# Side-chain changes in a minibinder against an acylphosphatase-like protein

The target was an acylphosphatase-like domain-containing protein from Candidatus Nomurabacteria, possibly a single domain of the full protein. Its binding site lay mainly on β-strands.

Target sequence: MLRRIESGISAKSLEPSYLSWVKSCAVQLGLKGVAFIKSDGSVKVIAEGEDKNLTVFAKKIGKYNFLSPLENFYVKWEETIGEFKEFAVTTGQ

Starting minibinder, 93 residues: SSRRRRRRSRRVVTVRLRRYRVTAIEEVEDGRRINVMIVETRRGPVAIINRNNGGGRNPSDRELARLQRAFVRTRSNREAERILDRIFEVMSR

Predicted structure:
Amino acid sequence: MLRRIESGISAKSLEPSYLSWVKSCAVQLGLKGVAFIKSDGSVKVIAEGEDKNLTVFAKKIGKYNFLSPLENFYVKWEETIGEFKEFAVTTGQ
Amino acid sequence: SSRRRRRRSRRVVTVRLRRYRVTAIEEVEDGRRINVMIVETRRGPVAIINRNNGGGRNPSDRELARLQRAFVRTRSNREAERILDRIFEVMSR
Repeated sequence: MLRRIESGISAKSLEPSYLSWVKSCAVQLGLKGVAFIKSDGSVKVIAEGEDKNLTVFAKKIGKYNFLSPLENFYVKWEETIGEFKEFAVTTGQ
Repeated sequence: SSRRRRRRSRRVVTVRLRRYRVTAIEEVEDGRRINVMIVETRRGPVAIINRNNGGGRNPSDRELARLQRAFVRTRSNREAERILDRIFEVMSR
């Protein structure tokens, strides 16, 4: 079943490689979407794909192994839109 | 002094509201608070983890922490629904 998630991630500091790591995880799981840093320094992730793979993905991006502890993490499940052709790291503006 | 005594507390609230089923957890260990909320909605689950202990840089994260703390302390389903509606409003910003 195809689904969509929206996730927000806030931490005291994030390693520059975090976004590229998020993309790698998504690509390995066959997910399409986008990840970017918002102006407030938090990360936004939107992903679409198979429900089981989205669940694995959400667990991975919420488990922080890079540096500082998370301040806030959320995942919101939504109906798929079919908006994406690939997974990209963007400026998000 | 951390070896002498550790203070831990945990509150768990599971409640059925009109549109939601909610599990909310607050854990405090040595003055550090973690709030977790899982909301089952008609559109799918929403998961929120907040570790803001007053030092968060994002105003929305601080408000979410306050609301999650209020949720685990309320005894009224009516008040719980109002708090949850506010949580979703803050998340949608």

Initially, the binder's fourth strand paired with the target strand spanning E71 to W77, while binder helices contacted target S10, N72 and Y74. No experiments stand behind these structures or binding outcomes; all are predictions. Each candidate was made from, and compared with, the best binder so far, called the baseline.

## 1. N58L

The first candidate carried N58L, in a binder loop where asparagine only grazed target S10 and D40. Predicted binding improved after the change, and N58L entered the baseline.

The leucine rested against target D40, and binder R57 gained a backbone hydrogen bond to target E71. A larger nonpolar side chain may have seated the loop more firmly.

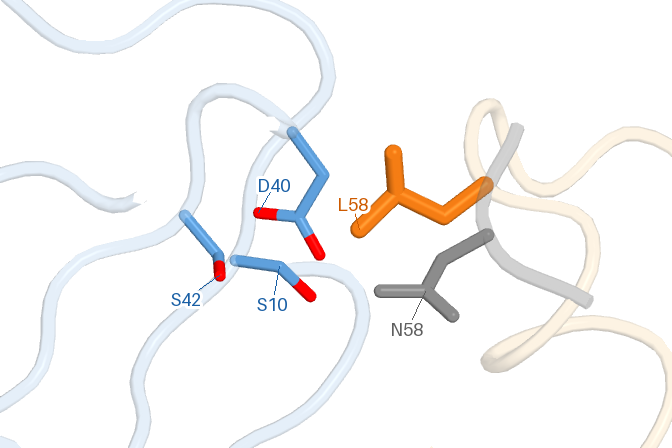
N58L beside target S10, D40 and S42, with the old side chain gray, the new one orange and target residues blue. Only one of the repeated predictions is pictured each time, with dashes for its possible hydrogen bonds; the text goes by what most predictions agree on, which may be fewer bonds.

## 2. A47I and I49T

A47I and I49T altered fourth-strand residues whose backbones paired with target V75 and F73, respectively. Placed in the baseline, they shifted modelled binding very unfavorably and were dropped.

The pairing persisted and T49 added a backbone hydrogen bond to target N72, but binder R93 lost its bond to target K38. Either extra bulk at 47 or reduced hydrophobicity at 49 could have been responsible.

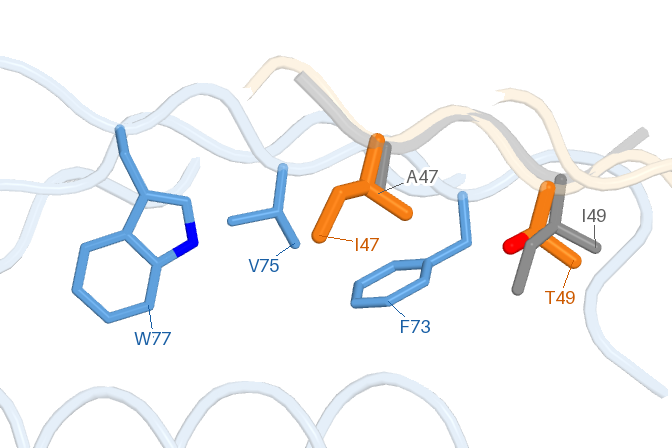
I49T and A47I with target F73, V75 and W77.

## 3. P45Y and I48K

P45Y replaced a proline that lay against target W77 and paired with its backbone, while I48K replaced an isoleucine touching target Y74. With these changes, recognition was predicted to deteriorate sharply, and the baseline stood.

No reliable bound arrangement emerged. Putting a charge in place of nonpolar packing may have been costly, but its effect could not be separated from the tyrosine's.

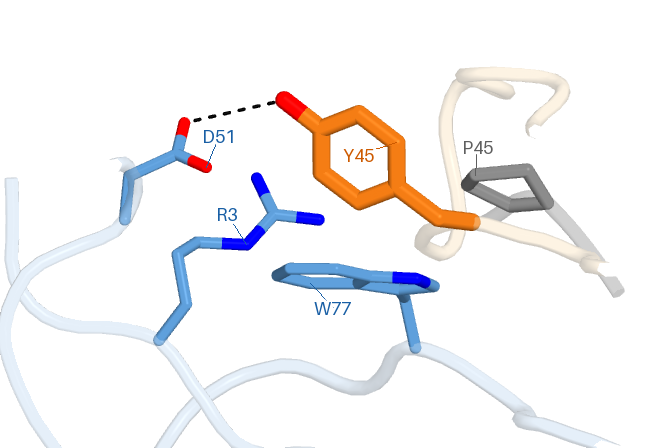
P45Y with target R3, D51 and W77.

## 4. R6E and E40F

R6E, in a binder loop, and E40F, in the third strand, changed residues with no persistent target contact. Computed binding improved, and both were carried forward.

Neither new residue engaged the target steadily, so the contacts did not explain the gain. An effect on the binder's own fold was possible.

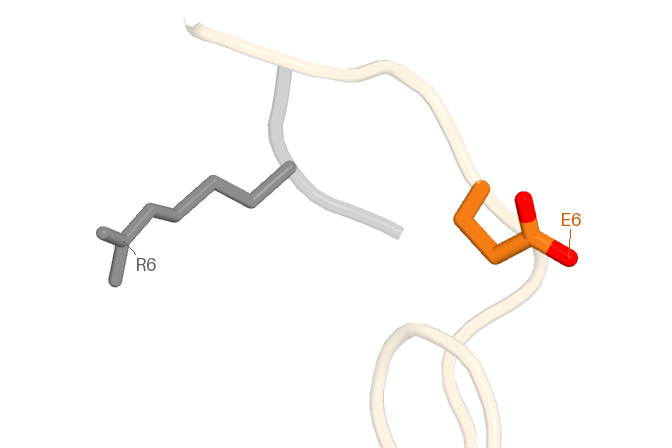
R6E, with the old binder laid onto the new pose and no target residue close enough to draw.

## 5. P45V and R51Y

P45V and R51Y changed opposite ends of the pairing strand, where the old residues bonded to the backbones of target W77 and E71. Together they moved predicted binding far below the baseline and were discarded.

The binder shifted. V45 touched target W77 without pairing, Y51 only brushed target E71 and N72, and the intervening strand lost contacts with target Y74, V75 and K76. This loosening probably explained the decline.

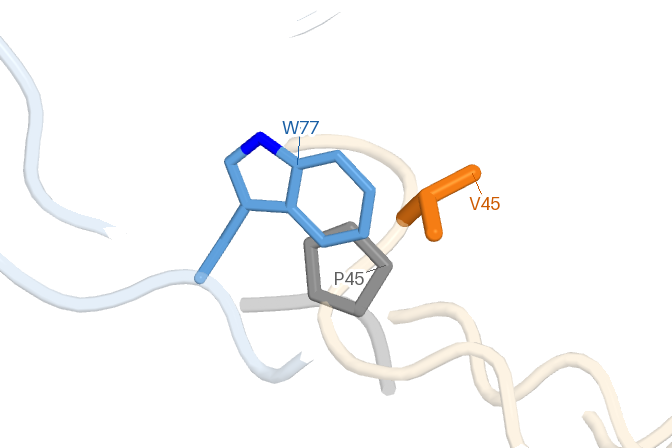
P45V beside target W77.

## 6. R51L

R51L alone replaced the arginine whose backbone paired with target E71. Recognition was predicted to suffer greatly, so the baseline was retained.

L51 lay against target N72 and the strand slid by one residue, pairing binder V46 with target W77 and binder I48 with target V75. I48 also took over packing against target W77 from binder P45. The new register apparently did not repay the lost contacts in this sequence.

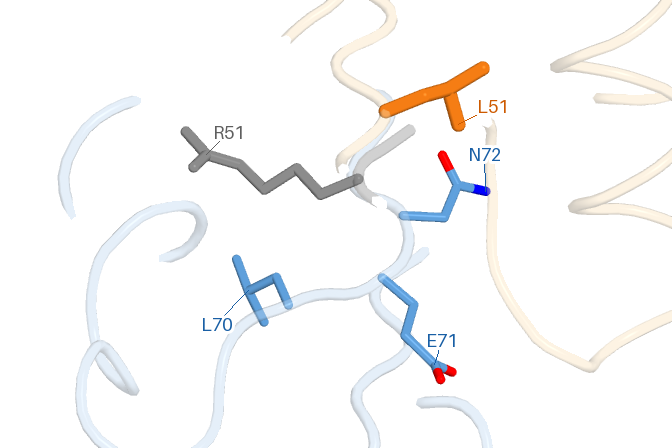
R51L with target L70, E71 and N72.

## 7. I49K

I49K put a charged side chain on the residue paired with target F73. Modelled binding was greatly reduced, and the change was rejected.

The backbone bond survived, although binder D61 no longer lay against target N72. Lysine probably suited the aromatic neighborhood less well than isoleucine, whose β-branched shape also favors strands.

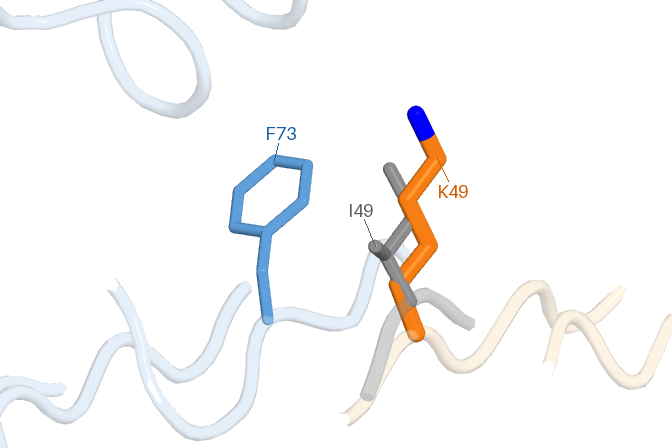
I49K beside target F73.

## 8. A47I

A47I, now on its own, enlarged the alanine paired with target V75. It left predicted binding about where it was and was not adopted.

The isoleucine added packing against target V75, and binder R43 gained a backbone hydrogen bond to target R3, without evident benefit. This tolerance pointed to I49T as the likelier liability in candidate 2, although the baseline had since changed.

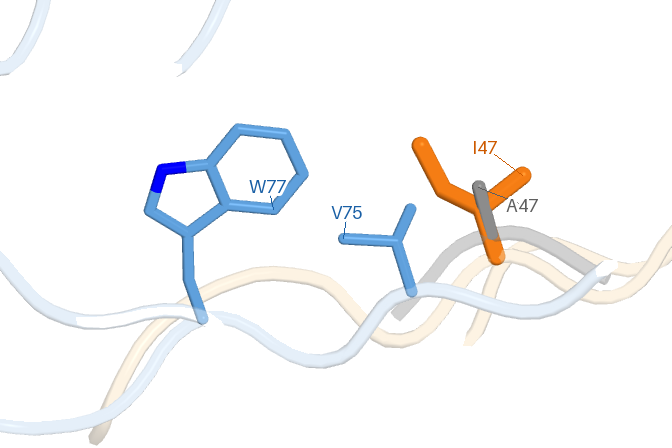
A47I with target V75 and W77.

## 9. N35L and R57S

N35L altered a third-strand residue lacking steady target contact, and R57S replaced a loop arginine hydrogen-bonded to target E71 and the backbone of target D40. Computed recognition deteriorated severely, and neither change was kept.

S57 bonded to target E71 but lost the link to D40, while L35 remained uninvolved. Serine may have been too short to bridge the site, though an indirect effect of N35L could not be excluded.

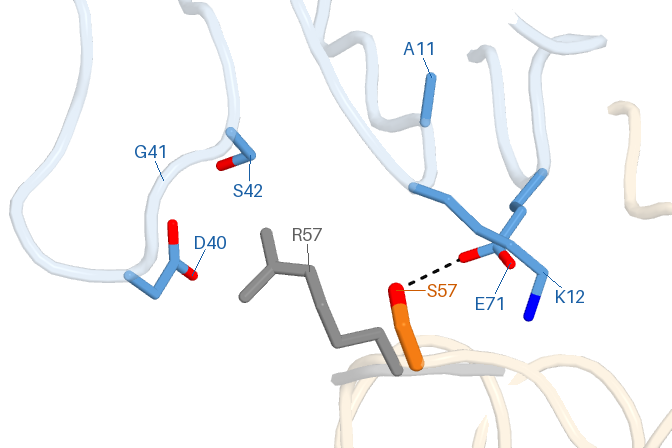
R57S with target A11, K12, D40, G41, S42 and E71.

## 10. I49Q and N50G

I49Q changed the partner of target F73, and N50G removed a side chain in marginal contact with target E71 and N72. Predicted binding fell steeply, leaving the baseline in place.

The binder could not be placed with confidence. A polar residue at 49 and a flexible glycine beside it could each have destabilized the pairing strand.

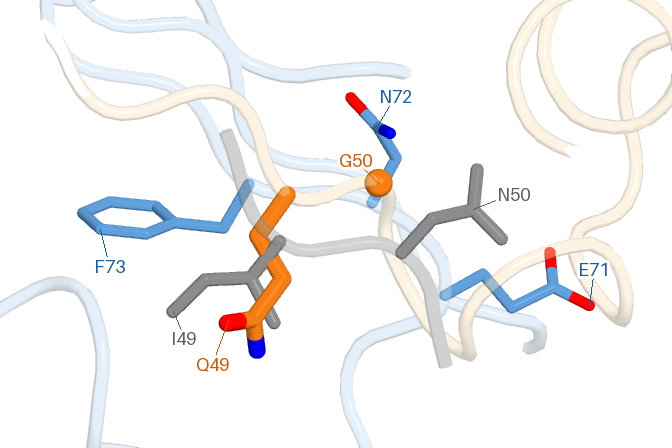
I49Q and N50G, laid onto the earlier design's pose, with target E71, N72 and F73.

## 11. R51L and D61F

R51L, at the residue paired with target E71, was combined with D61F in the first helix. The aspartate had hydrogen-bonded to target S10, touched N72 and sat near the like charge of E71. The pair shifted modelled binding favorably and became part of the baseline.

F61 spread across target G8, I9, S10, N72 and Y74, while L51 met target N72 and the strand slid as in candidate 6. Since R51L alone had fared badly, D61F accounted for the reversal. Its ring probably filled the space over the target glycine while removing charge repulsion. D61F was not tested without R51L.

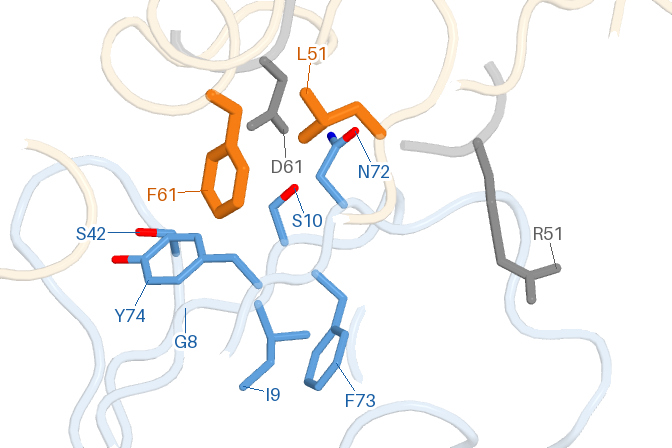
D61F and R51L with target G8, I9, S10, S42, N72, F73 and Y74.

## 12. I48M and F61W

I48M replaced the isoleucine now paired with target V75 and resting on W77, while F61W enlarged the ring covering the patch around target G8. Recognition was predicted to weaken, and both were set aside.

W61 additionally reached target S42 and F73, but binder L58 lost target S42 and binder M48 lacked the packing on target W77. Either loss may have outweighed the broader aromatic contact.

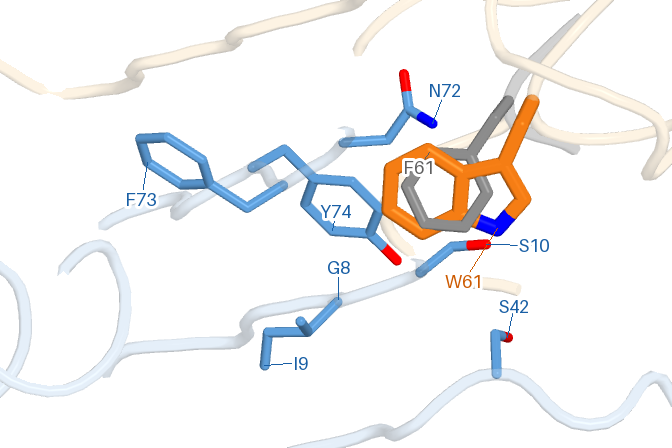
F61W with target G8, I9, S10, S42, N72, F73 and Y74.

## 13. A47E and L51V

A47E and L51V changed residues lying against target K76 and N72, respectively. Computed binding was much reduced, and the baseline was unchanged.

E47 paired with the backbone of target W77 and V51 with that of target F73, while binder V46 and I48 lost their pairing. This suggested a further, unfavorable slip in register. No salt bridge appeared between the glutamate and target K76.

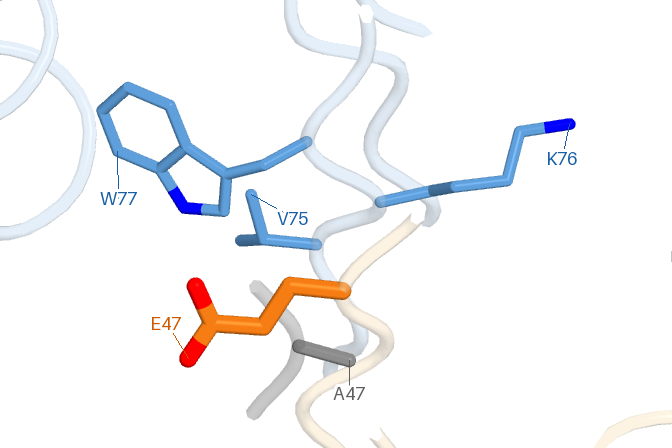
A47E with target V75, K76 and W77.

## 14. I48K and L51I

I48K and L51I replaced side chains that contacted target W77 and N72, respectively. In the baseline, they shifted predicted binding unfavorably and were not retained.

K48 kept its backbone bond to target V75 but lost W77, and I51 scarcely reached target N72. Binder L58 traded target D40 for S10, and binder F61 gained target F73. Poorer packing at either changed position was a plausible cause.

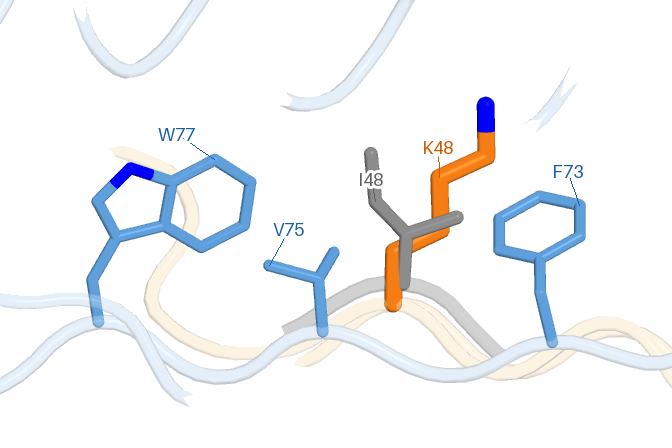
I48K with target F73, V75 and W77.

## 15. I49K

I49K was tried again in the shifted register, where the isoleucine leaned on target Y74. Modelled recognition deteriorated sharply, and isoleucine stayed.

No dependable complex was obtained. Together with candidate 7, this suggested that position 49 needed a nonpolar side chain in either register.

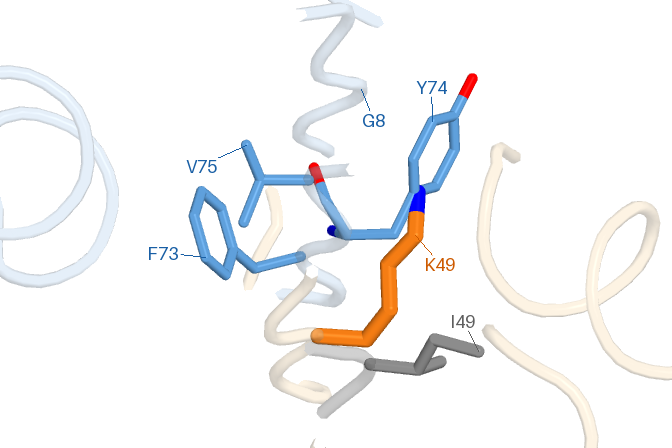
I49K, laid onto the earlier design's pose, with target G8, F73, Y74 and V75.

## 16. I48N

I48N alone replaced the isoleucine that paired with target V75 and touched W77. Predicted binding was reduced, and the change was dropped.

Asparagine preserved the backbone bond but lost the contact with target W77, as methionine and lysine had. This isolated change supported the inference that packing against the indole ring mattered.

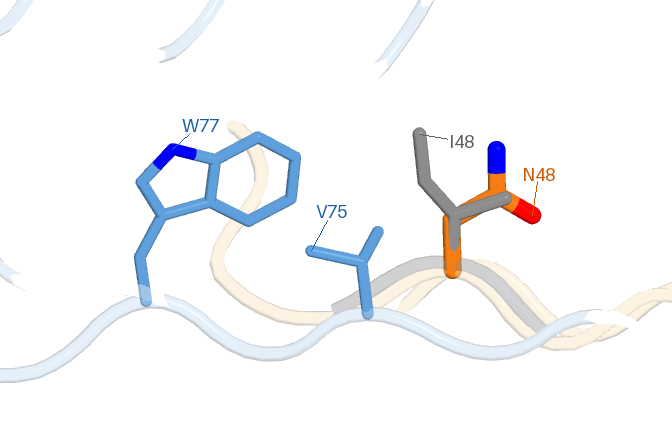
I48N with target V75 and W77.

## 17. L58N and F61D

L58N and F61D restored starting residues where leucine had touched target D40 and S42 and phenylalanine had covered the patch around target G8. They shifted computed binding strongly downward, so the baseline held.

N58 hydrogen-bonded to target D40, and D61 to target S10 and N72. These polar bonds, which compete with water, apparently could not replace the nonpolar packing.

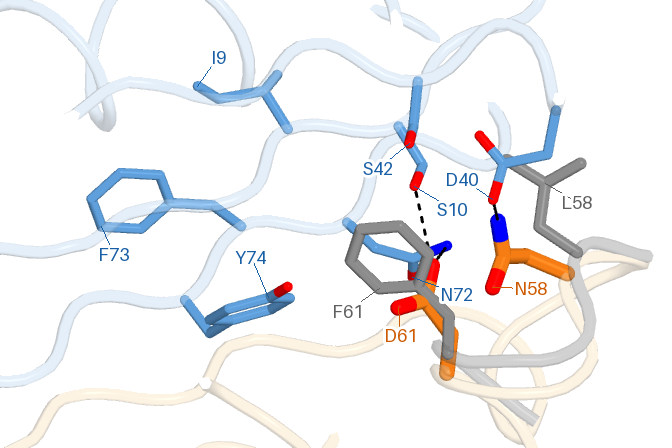
F61D and L58N with target I9, S10, D40, S42, N72, F73 and Y74.

## Final design and target preferences

Candidate 11 was the best design overall. It carried R6E, E40F, R51L, N58L and D61F, and was predicted to bind far better than the start, with a confidently modelled interface.

Final sequence: SSRRRERRSRRVVTVRLRRYRVTAIEEVEDGRRINVMIVFTRRGPVAIINLNNGGGRLPSFRELARLQRAFVRTRSNREAERILDRIFEVMSR

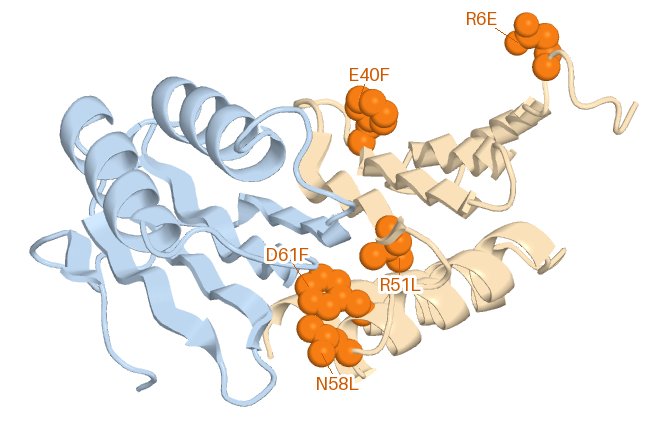
The final complex, with the target pale blue, the binder pale orange and side chains that differ from the start as orange spheres.

The predictions favored a binder strand whose residues 46, 48 and 50 paired with the backbones of target W77, V75 and F73. Nonpolar side chains supported that pairing: binder I48 on target W77, binder I49 on target Y74 and binder L51 on target N72. Beside the strand, they favored phenylalanine at binder 61 over the target G8 patch and leucine at binder 58 against target D40 and S42. The binder's C-terminal residues added hydrogen bonds to target K38, K44, Y74 and K76, but were never varied.

The predictions argued against polar or charged residues at binder 48 and 49, against returning 58 and 61 to polar residues, and against leucine at 51 without phenylalanine at 61. Less certainly, because the changes came in pairs, they disfavored glutamate at 47, glycine at 50, serine at 57 and tryptophan at 61. Overall, they favored preserving strand pairing and nonpolar packing over simply adding contacts.